# Shaping a minibinder against FliT

The target is the flagellar protein FliT from Eubacteriales, possibly just one domain of it. Its binding site is mostly helical, with exposed phenylalanines and leucines among charged and polar side chains.

Target sequence: MKQQLLEAILALTLKQQSALQQEDLEAFESLLEQKQEQIDALQALHEKMPEAKEERHEDLLKQIVALDTANNAEFNRQFEEVKANLQKTRQQIQDLRQRQHVNDVYNNPYDVSDEEGIFYDKR

Starting minibinder, 69 residues: MTDRELAEEILREFRRELARAGSEEEAGQVFEKFAARIGVLPLVNKVRVARILIREYERRMEELRRAAQ

The two are predicted to dock like this:
């Protein structure tokens, strides 16, 4: 019972690590939700049967906690990168608009930029 | 208040302030404010809210860009 739940949580936590390595935050979120269901089940079982800890459960828990800590840090790092990229894109668009005003004085026949994209913006 | 309820309150406030932002700079300021604020959330709620913030911010920026044309 507890062994199976701990093994499921570990497997989901390893899949989360893989999702972060692929920078797939949608998969990471989905795995968090699945893992929370297993954690809730483990908590309910522990409340019903709060018996002594076994050494093998302690080892599994240590692995889970270590991986969770690393995954939390990596998510925070990736989110800081997203925030920085969004700020950089805003600044780049603002800079391009300033330069396009100046460039009205200079003919540039090769300017065929496509402004489509997630982070491209114009006023 | 539960962590889930806090996350939903943060999203309601974000959506209200983002809708009121009349320029790309104002929308960017709203995004940065709320991106910092979600740091208090547990990871499961933080990841969900973070993805929503990014998606809705990008949508609002596109709307503001179109309105400026």

All structures and outcomes here are computed predictions, not laboratory measurements. Each candidate carries mutations in the binder and is compared with the parent, the best design so far.

## 1. Gly39

Problem: What happens when helix 2 takes the mutation Gly39 to Tyr?

Solution: The candidate is expected to be a stronger binder and becomes the parent. Glycine makes no lasting contact, whereas tyrosine rests against target Asn76 and Phe79 and hydrogen-bonds to Glu80. A ring tipped with a hydroxyl seems suited to this partly polar patch.

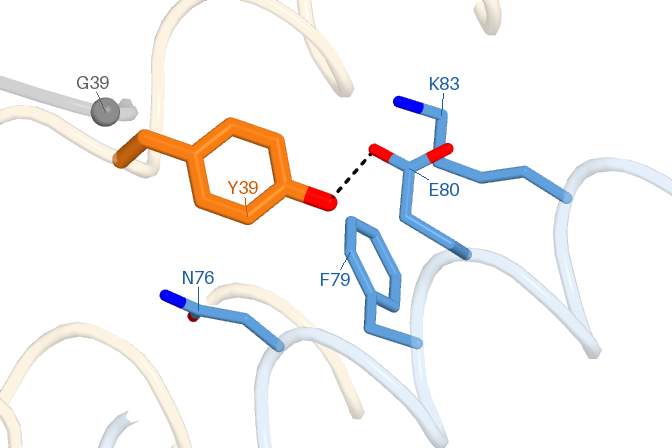
Gly39 to Tyr, with the old residue gray, the new one orange, and target Asn76, Phe79, Glu80 and Lys83 blue. The close-ups each come from a single predicted structure, whose polar contacts are dashed; the description keeps to bonds found in a majority of the models.

## 2. Tyr39 and Leu43

Problem: How do Tyr39 to Arg and, in helix 3, Leu43 to Thr fare together?

Solution: A much weaker binder is expected, so the parent stays. Arginine gains a salt bridge to target Glu80 but loses the ring's packing and nears positively charged Lys83. Threonine gives up leucine's contacts with target Phe28 and Phe75. Either mutation could contribute.

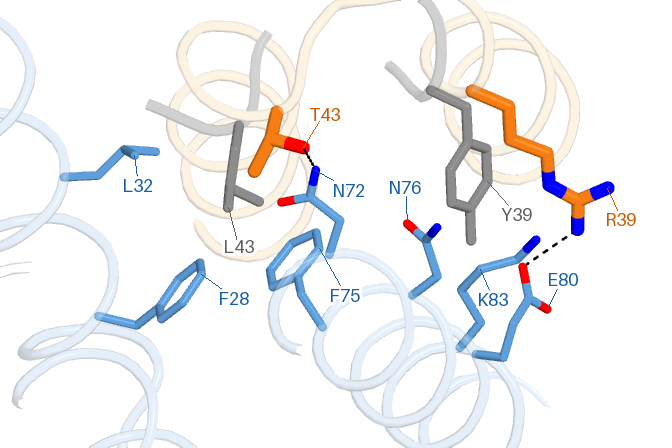
Tyr39 to Arg and Leu43 to Thr, with target Phe28, Phe75, Glu80 and Lys83.

## 3. Tyr39

Problem: What does Tyr39 to Asn do alone?

Solution: This candidate is expected to be a weaker binder and is dropped. The contacts with target Asn76, Phe79 and Glu80 disappear. Asparagine can form hydrogen bonds, but is probably too short to do so here.

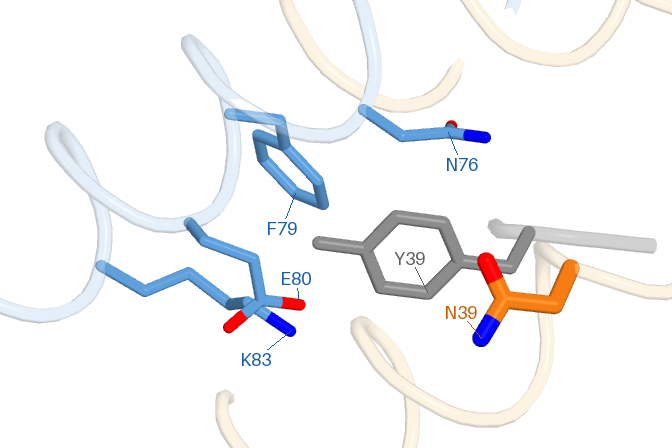
Tyr39 to Asn, with target Asn76, Phe79 and Glu80.

## 4. Glu25 and Arg48

Problem: What follows from Glu25 to Lys in helix 2 and Arg48 to His in helix 3?

Solution: Predicted binding is about the same, and the parent remains. Position 25 loses only a glancing contact with target Gln94. Histidine lies against target Glu29 as arginine does, adding a hydrogen bond without evident benefit.

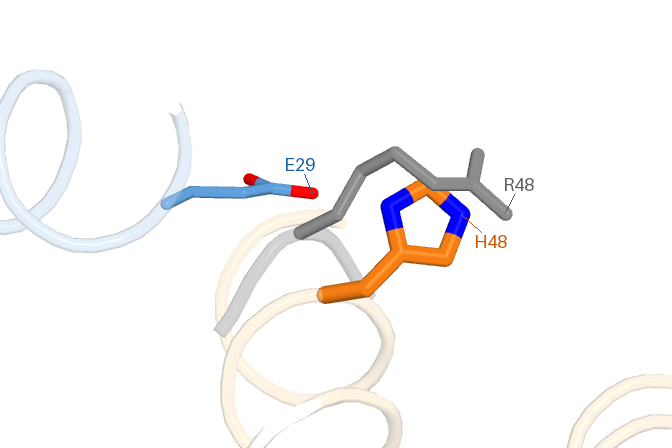
Arg48 to His, with target Glu29.

## 5. Arg51 and Glu58

Problem: How does the design respond to Arg51 to Leu and Glu58 to Gln, both in helix 3?

Solution: It is expected to be a stronger binder, and both mutations carry forward. Leucine trades a salt bridge with target Glu29 for packing that extends from Leu25 to Glu26 and Glu29. Glutamine sits more closely against target Leu86, and binder Arg55 pairs with target Glu26. Broader packing may explain the gain, though neither mutation is tested alone.

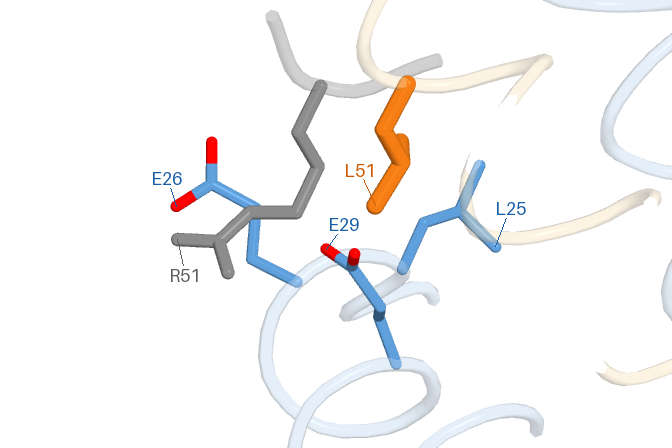
Arg51 to Leu, with target Leu25, Glu26 and Glu29.

## 6. Phe31

Problem: What is the effect of Phe31 to Val in helix 2?

Solution: The result is expected to be a much weaker binder, so Phe31 stays. Valine is hydrophobic too, but apparently cannot reach target Lys83 and Leu86 as the ring does. Binder Tyr39 also loses contact with target Phe79.

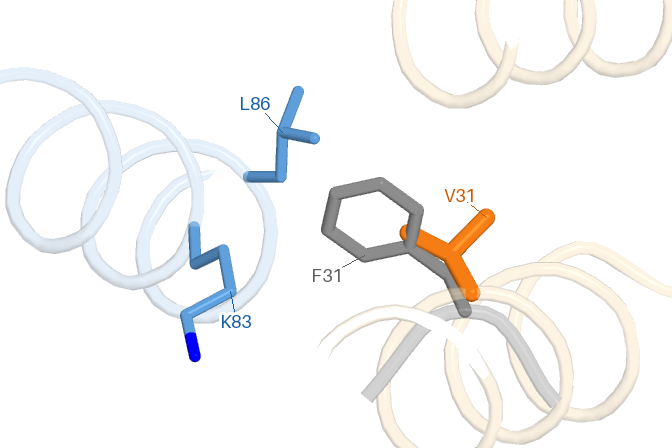
Phe31 to Val, with target Lys83 and Leu86.

## 7. Leu43 and Lys46

Problem: What if helix 3 receives Leu43 to Pro and Lys46 to Phe?

Solution: A weaker binder is expected, and neither mutation is kept. The binder docks differently: both positions leave target Asn72 and Phe75 for Phe79, and the new ring also meets target Lys83 and Leu86. Phenylalanine cannot supply lysine's hydrogen bonds, and proline may alter the helix.

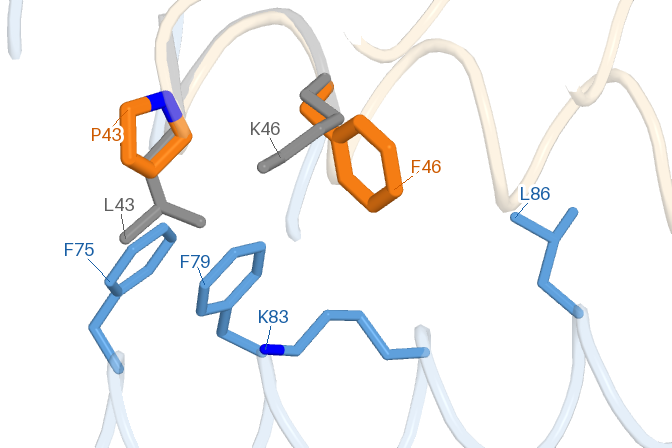
Leu43 to Pro and Lys46 to Phe, with the old binder overlaid on the new pose beside target Phe75, Phe79, Lys83 and Leu86.

## 8. Tyr39 and Lys46

Problem: How does Tyr39 to Glu combine with Lys46 to Phe?

Solution: The candidate is expected to be a much weaker binder and is set aside. The binder again shifts, with glutamate pairing with target Arg90 and phenylalanine meeting target Phe79 and Leu86. Losing the parent's hydrogen bonds to target Asn72, Asn76 and Glu80 may loosen its placement.

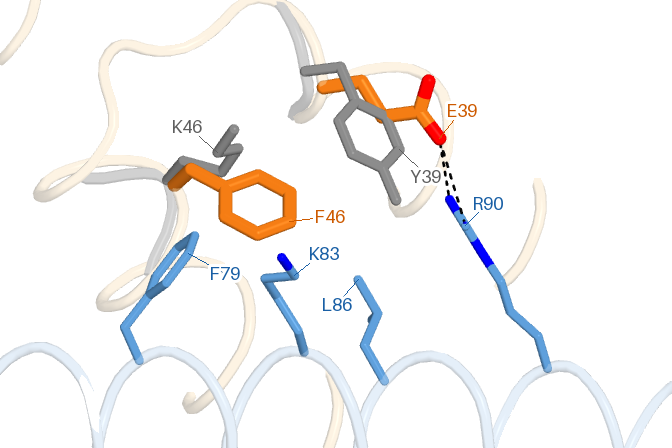
Tyr39 to Glu and Lys46 to Phe, with the old binder overlaid on the new pose beside target Phe79, Leu86 and Arg90.

## 9. Glu26 and Tyr39

Problem: What comes of Glu26 to Ser and Tyr39 to Gly in helix 2?

Solution: This is expected to be a weaker binder, leaving the parent in place. Binder position 26 has no stable contact either way, while glycine forfeits the contacts with target Asn76, Phe79 and Glu80. Given the first candidate, the missing tyrosine is the likely cause.

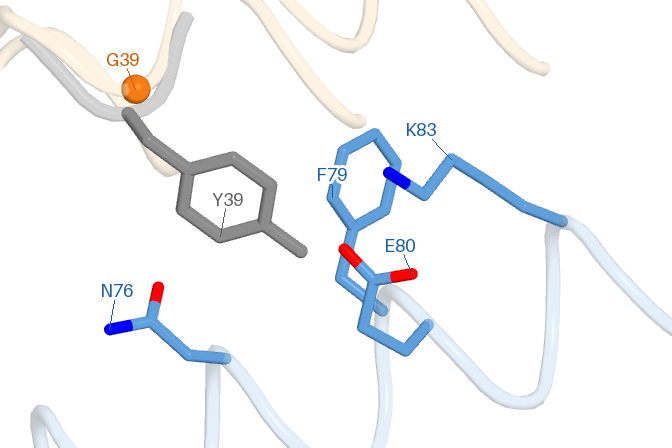
Tyr39 to Gly, with target Asn76, Phe79 and Glu80.

## 10. Tyr39 and Lys46

Problem: Where do Tyr39 to Trp and Lys46 to Tyr lead?

Solution: A much weaker binder is expected, and both are discarded. Tryptophan retains target Asn76 but loses Phe79 and Glu80. The new tyrosine touches target Phe75 and Phe79 and keeps the hydrogen bond to Asn76, but not to Asn72. Binder Ala35 and Met61 lose contacts too, suggesting that the added bulk disturbs the fit.

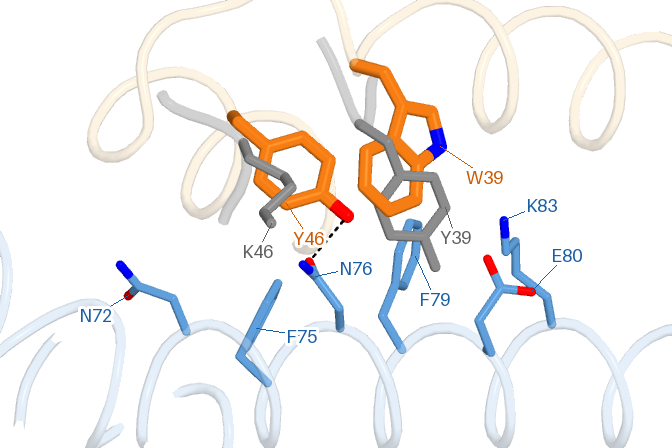
Tyr39 to Trp and Lys46 to Tyr, with target Asn72, Phe75, Asn76, Phe79 and Glu80.

## 11. Glu24 and Ala35

Problem: What happens with Glu24 to Tyr and Ala35 to Trp in helix 2?

Solution: The candidate is expected to be a much weaker binder and is not kept. It cannot be placed reliably, so its contacts are unknown. In the parent, Glu24 pairs with target Arg97, and Ala35 nestles against target Phe79 and Lys83. Tyrosine removes the charge, and tryptophan may not fit.

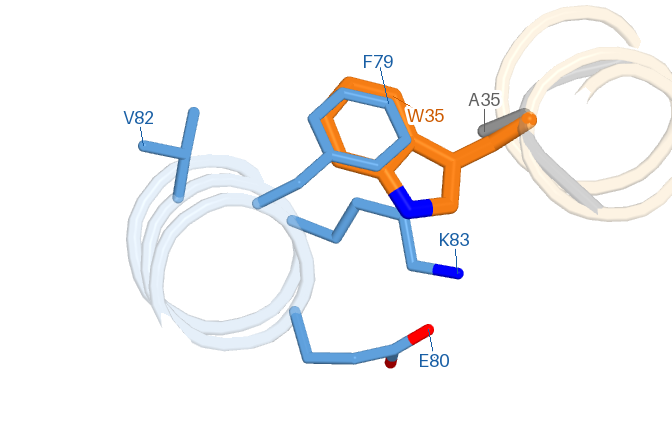
Ala35 to Trp, overlaid on the parent's pose, with target Phe79, Glu80, Val82 and Lys83.

## 12. Val44 and Glu62

Problem: How do Val44 to Arg and Glu62 to Arg in helix 3 fare?

Solution: This candidate is expected to be a stronger binder and becomes the parent. Valine only grazes target Leu32 and Gln36, whereas the longer arginine lies against Gln36 and forms a salt bridge with Glu33. Position 62 makes no lasting contact either way, so Arg44 is the likelier contributor, though it is not tested alone.

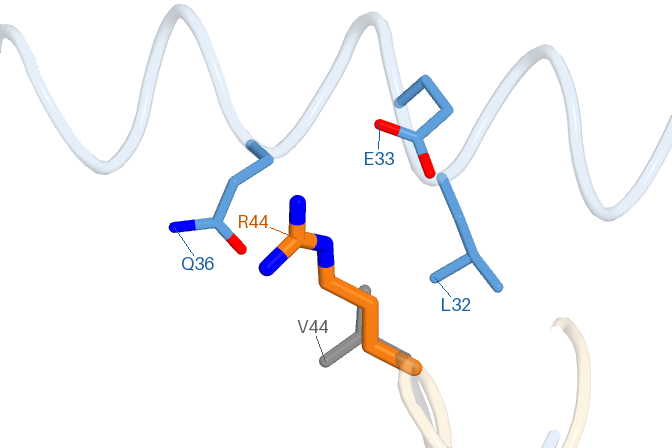
Val44 to Arg, with target Leu32, Glu33 and Gln36.

## 13. Glu32

Problem: What does Glu32 to Leu do in helix 2?

Solution: A much weaker binder is expected, so glutamate stays. Leucine turns a faint contact with target Gln87 into closer packing, while binder Tyr57 loses its hydrogen bond to target Arg90. These changes do not readily explain so large a drop.

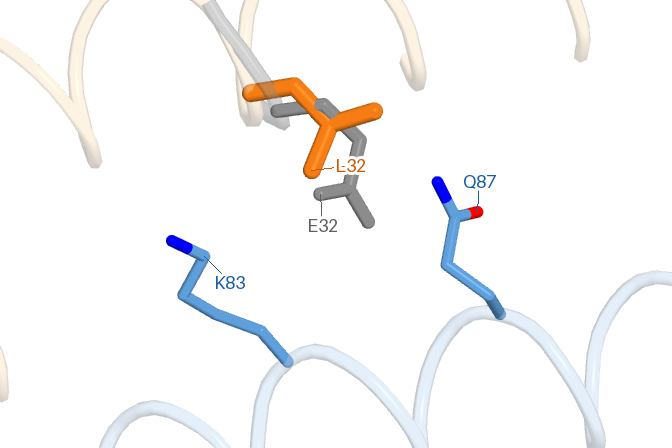
Glu32 to Leu, with target Lys83 and Gln87.

## 14. Ala68

Problem: What about Ala68 to Tyr, at the end of helix 3?

Solution: Expected binding is essentially unchanged, and the parent stands. Tyrosine leans on target Arg97, which alanine only brushes, but binder Arg65 loses contact with target Ile93. The changes may offset each other.

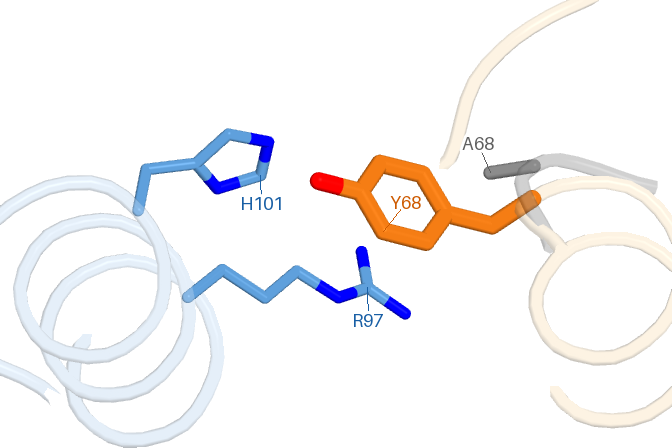
Ala68 to Tyr, with target Arg97 and His101.

## 15. Ala35 and Arg44

Problem: How does Ala35 to Tyr combine with Arg44 to Lys?

Solution: The result is expected to be a much weaker binder and is dropped. Tyrosine keeps alanine's contacts and adds a hydrogen bond to target Glu80, but binder Tyr39 loses its packing against target Asn76 and Phe79, which suggests crowding. Lysine still touches target Gln36 but lacks the salt bridge to Glu33. Both could matter.

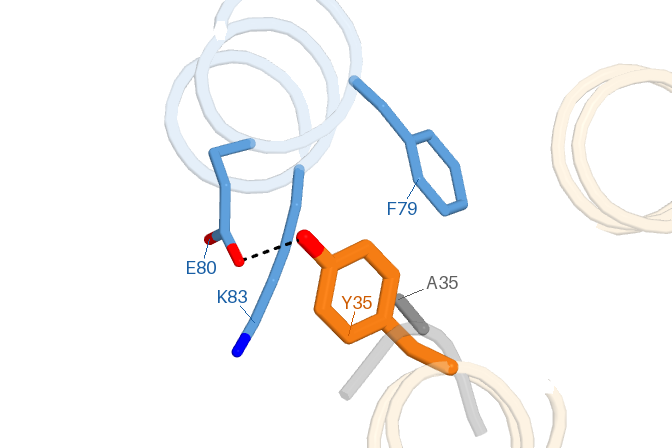
Ala35 to Tyr, with target Phe79, Glu80 and Lys83.

## 16. Ala50 and Leu51

Problem: What follows from Ala50 to Phe and Leu51 to Phe in helix 3?

Solution: A much weaker binder is expected, and the parent remains. No reliable arrangement of the complex emerges. Ala50 already touches target Phe79, and Leu51 fits against target Leu25, Glu26 and Glu29, so there may be too little room for the rings.

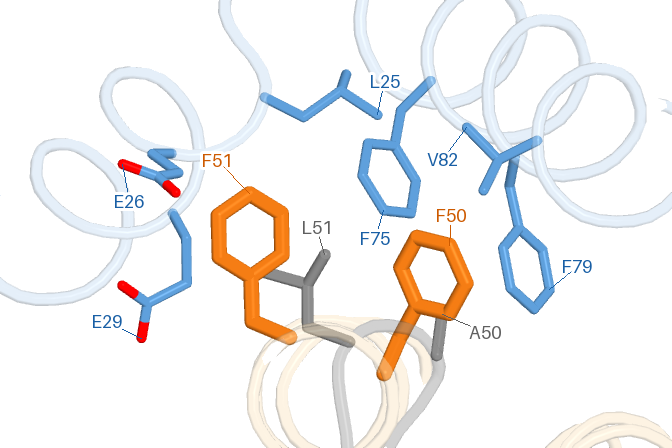
Ala50 to Phe and Leu51 to Phe, with target Leu25, Glu29, Phe75 and Phe79.

## 17. Glu24 and Leu43

Problem: What is the effect of Glu24 to Trp with Leu43 to Thr?

Solution: The candidate is expected to bind about as well as the parent, which is retained. Tryptophan swaps the salt bridge with target Arg97 for packing against Ile93. Threonine loses target Phe28 and Phe75 but hydrogen-bonds to Asn72. Its tolerance here hints that Arg39 is the larger problem in candidate 2, although the backgrounds differ.

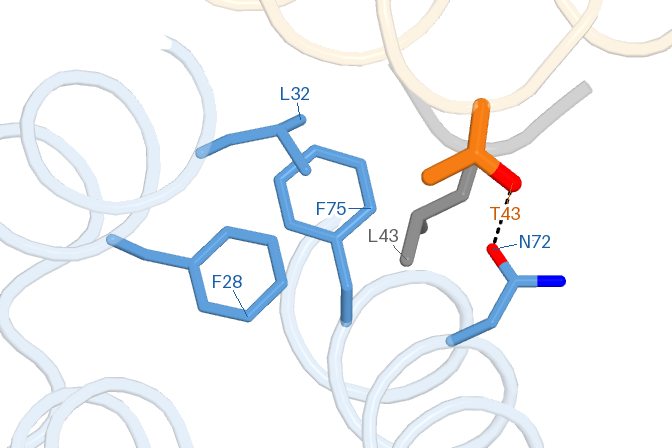
Leu43 to Thr, with target Phe28, Leu32, Asn72 and Phe75.

## 18. Arg66

Problem: How does the design respond to Arg66 to His, late in helix 3?

Solution: Predicted binding holds about level, and the mutation is not adopted. Neither side chain steadily engages the target, which probably explains why.

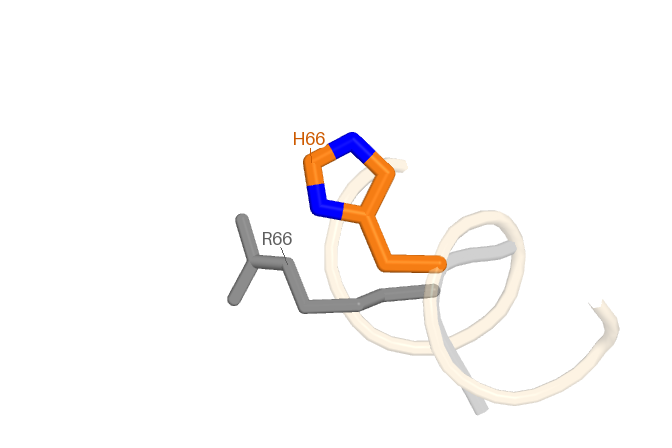
Arg66 to His, with no target residue near enough to show.

## 19. Gln69

Problem: What comes of Gln69 to Leu in the binder's tail?

Solution: A comparable binder is expected, and the parent stays. Neither residue makes a lasting target contact, so the added hydrophobic surface appears to go unused.

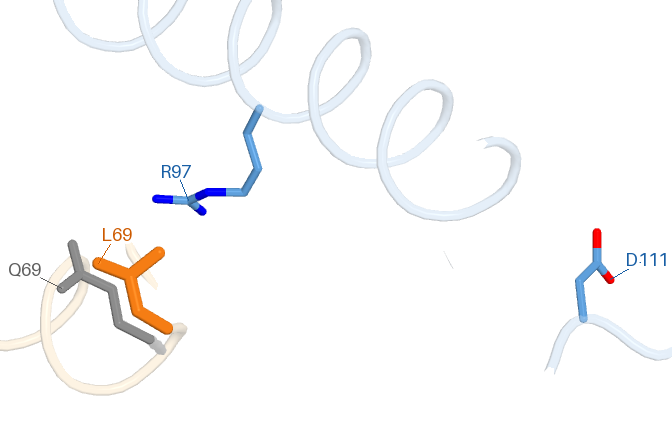
Gln69 to Leu, with target Arg97 and Asp111.

## The resulting design

Candidate 12 is the best overall and is expected to be a much stronger binder than the start. It carries Gly39 to Tyr, Val44 to Arg, Arg51 to Leu, Glu58 to Gln and Glu62 to Arg.

Final sequence: MTDRELAEEILREFRRELARAGSEEEAGQVFEKFAARIYVLPLRNKVRVALILIREYQRRMRELRRAAQ

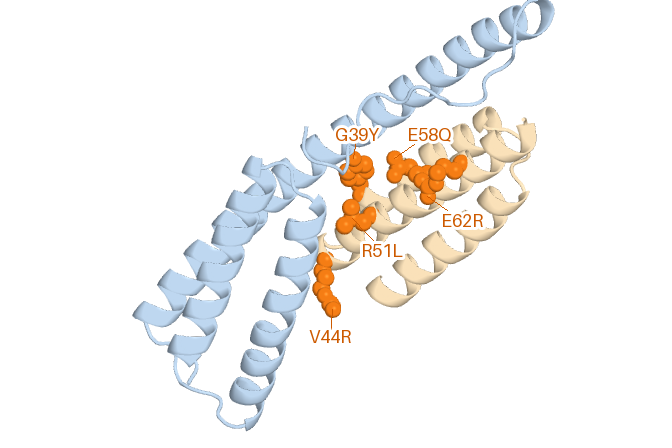
The final complex, with the target pale blue, the binder pale orange and side chains that differ from the start as orange spheres.

## What this target wants

The predictions favor a closely fitted hydrophobic face on binder helices 2 and 3, covering target Phe28, Phe75, Phe79 and Leu86. Single mutations support an aromatic ring at binder position 31 and a tyrosine at 39 that both packs and hydrogen-bonds to target Glu80. Binder Ile38, Leu43, Val47, Ile54 and Tyr57 fill out this face, and Leu51 and Gln58 are favored as a pair.

Around that core, the favored design matches polar partners: binder Lys46 with target Asn72 and Asn76, and binder Arg44 with target Glu33. The predictions also prefer glutamate to leucine at binder position 32, for unclear reasons.

They argue against shrinking positions 31 or 39, and against rings at Ala35, Lys46 or the Ala50 and Leu51 pair, although those rings are tested only in double mutants. Mutations at 66, 68 and 69 make little predicted difference. A new contact seems most useful when it leaves the existing packing intact.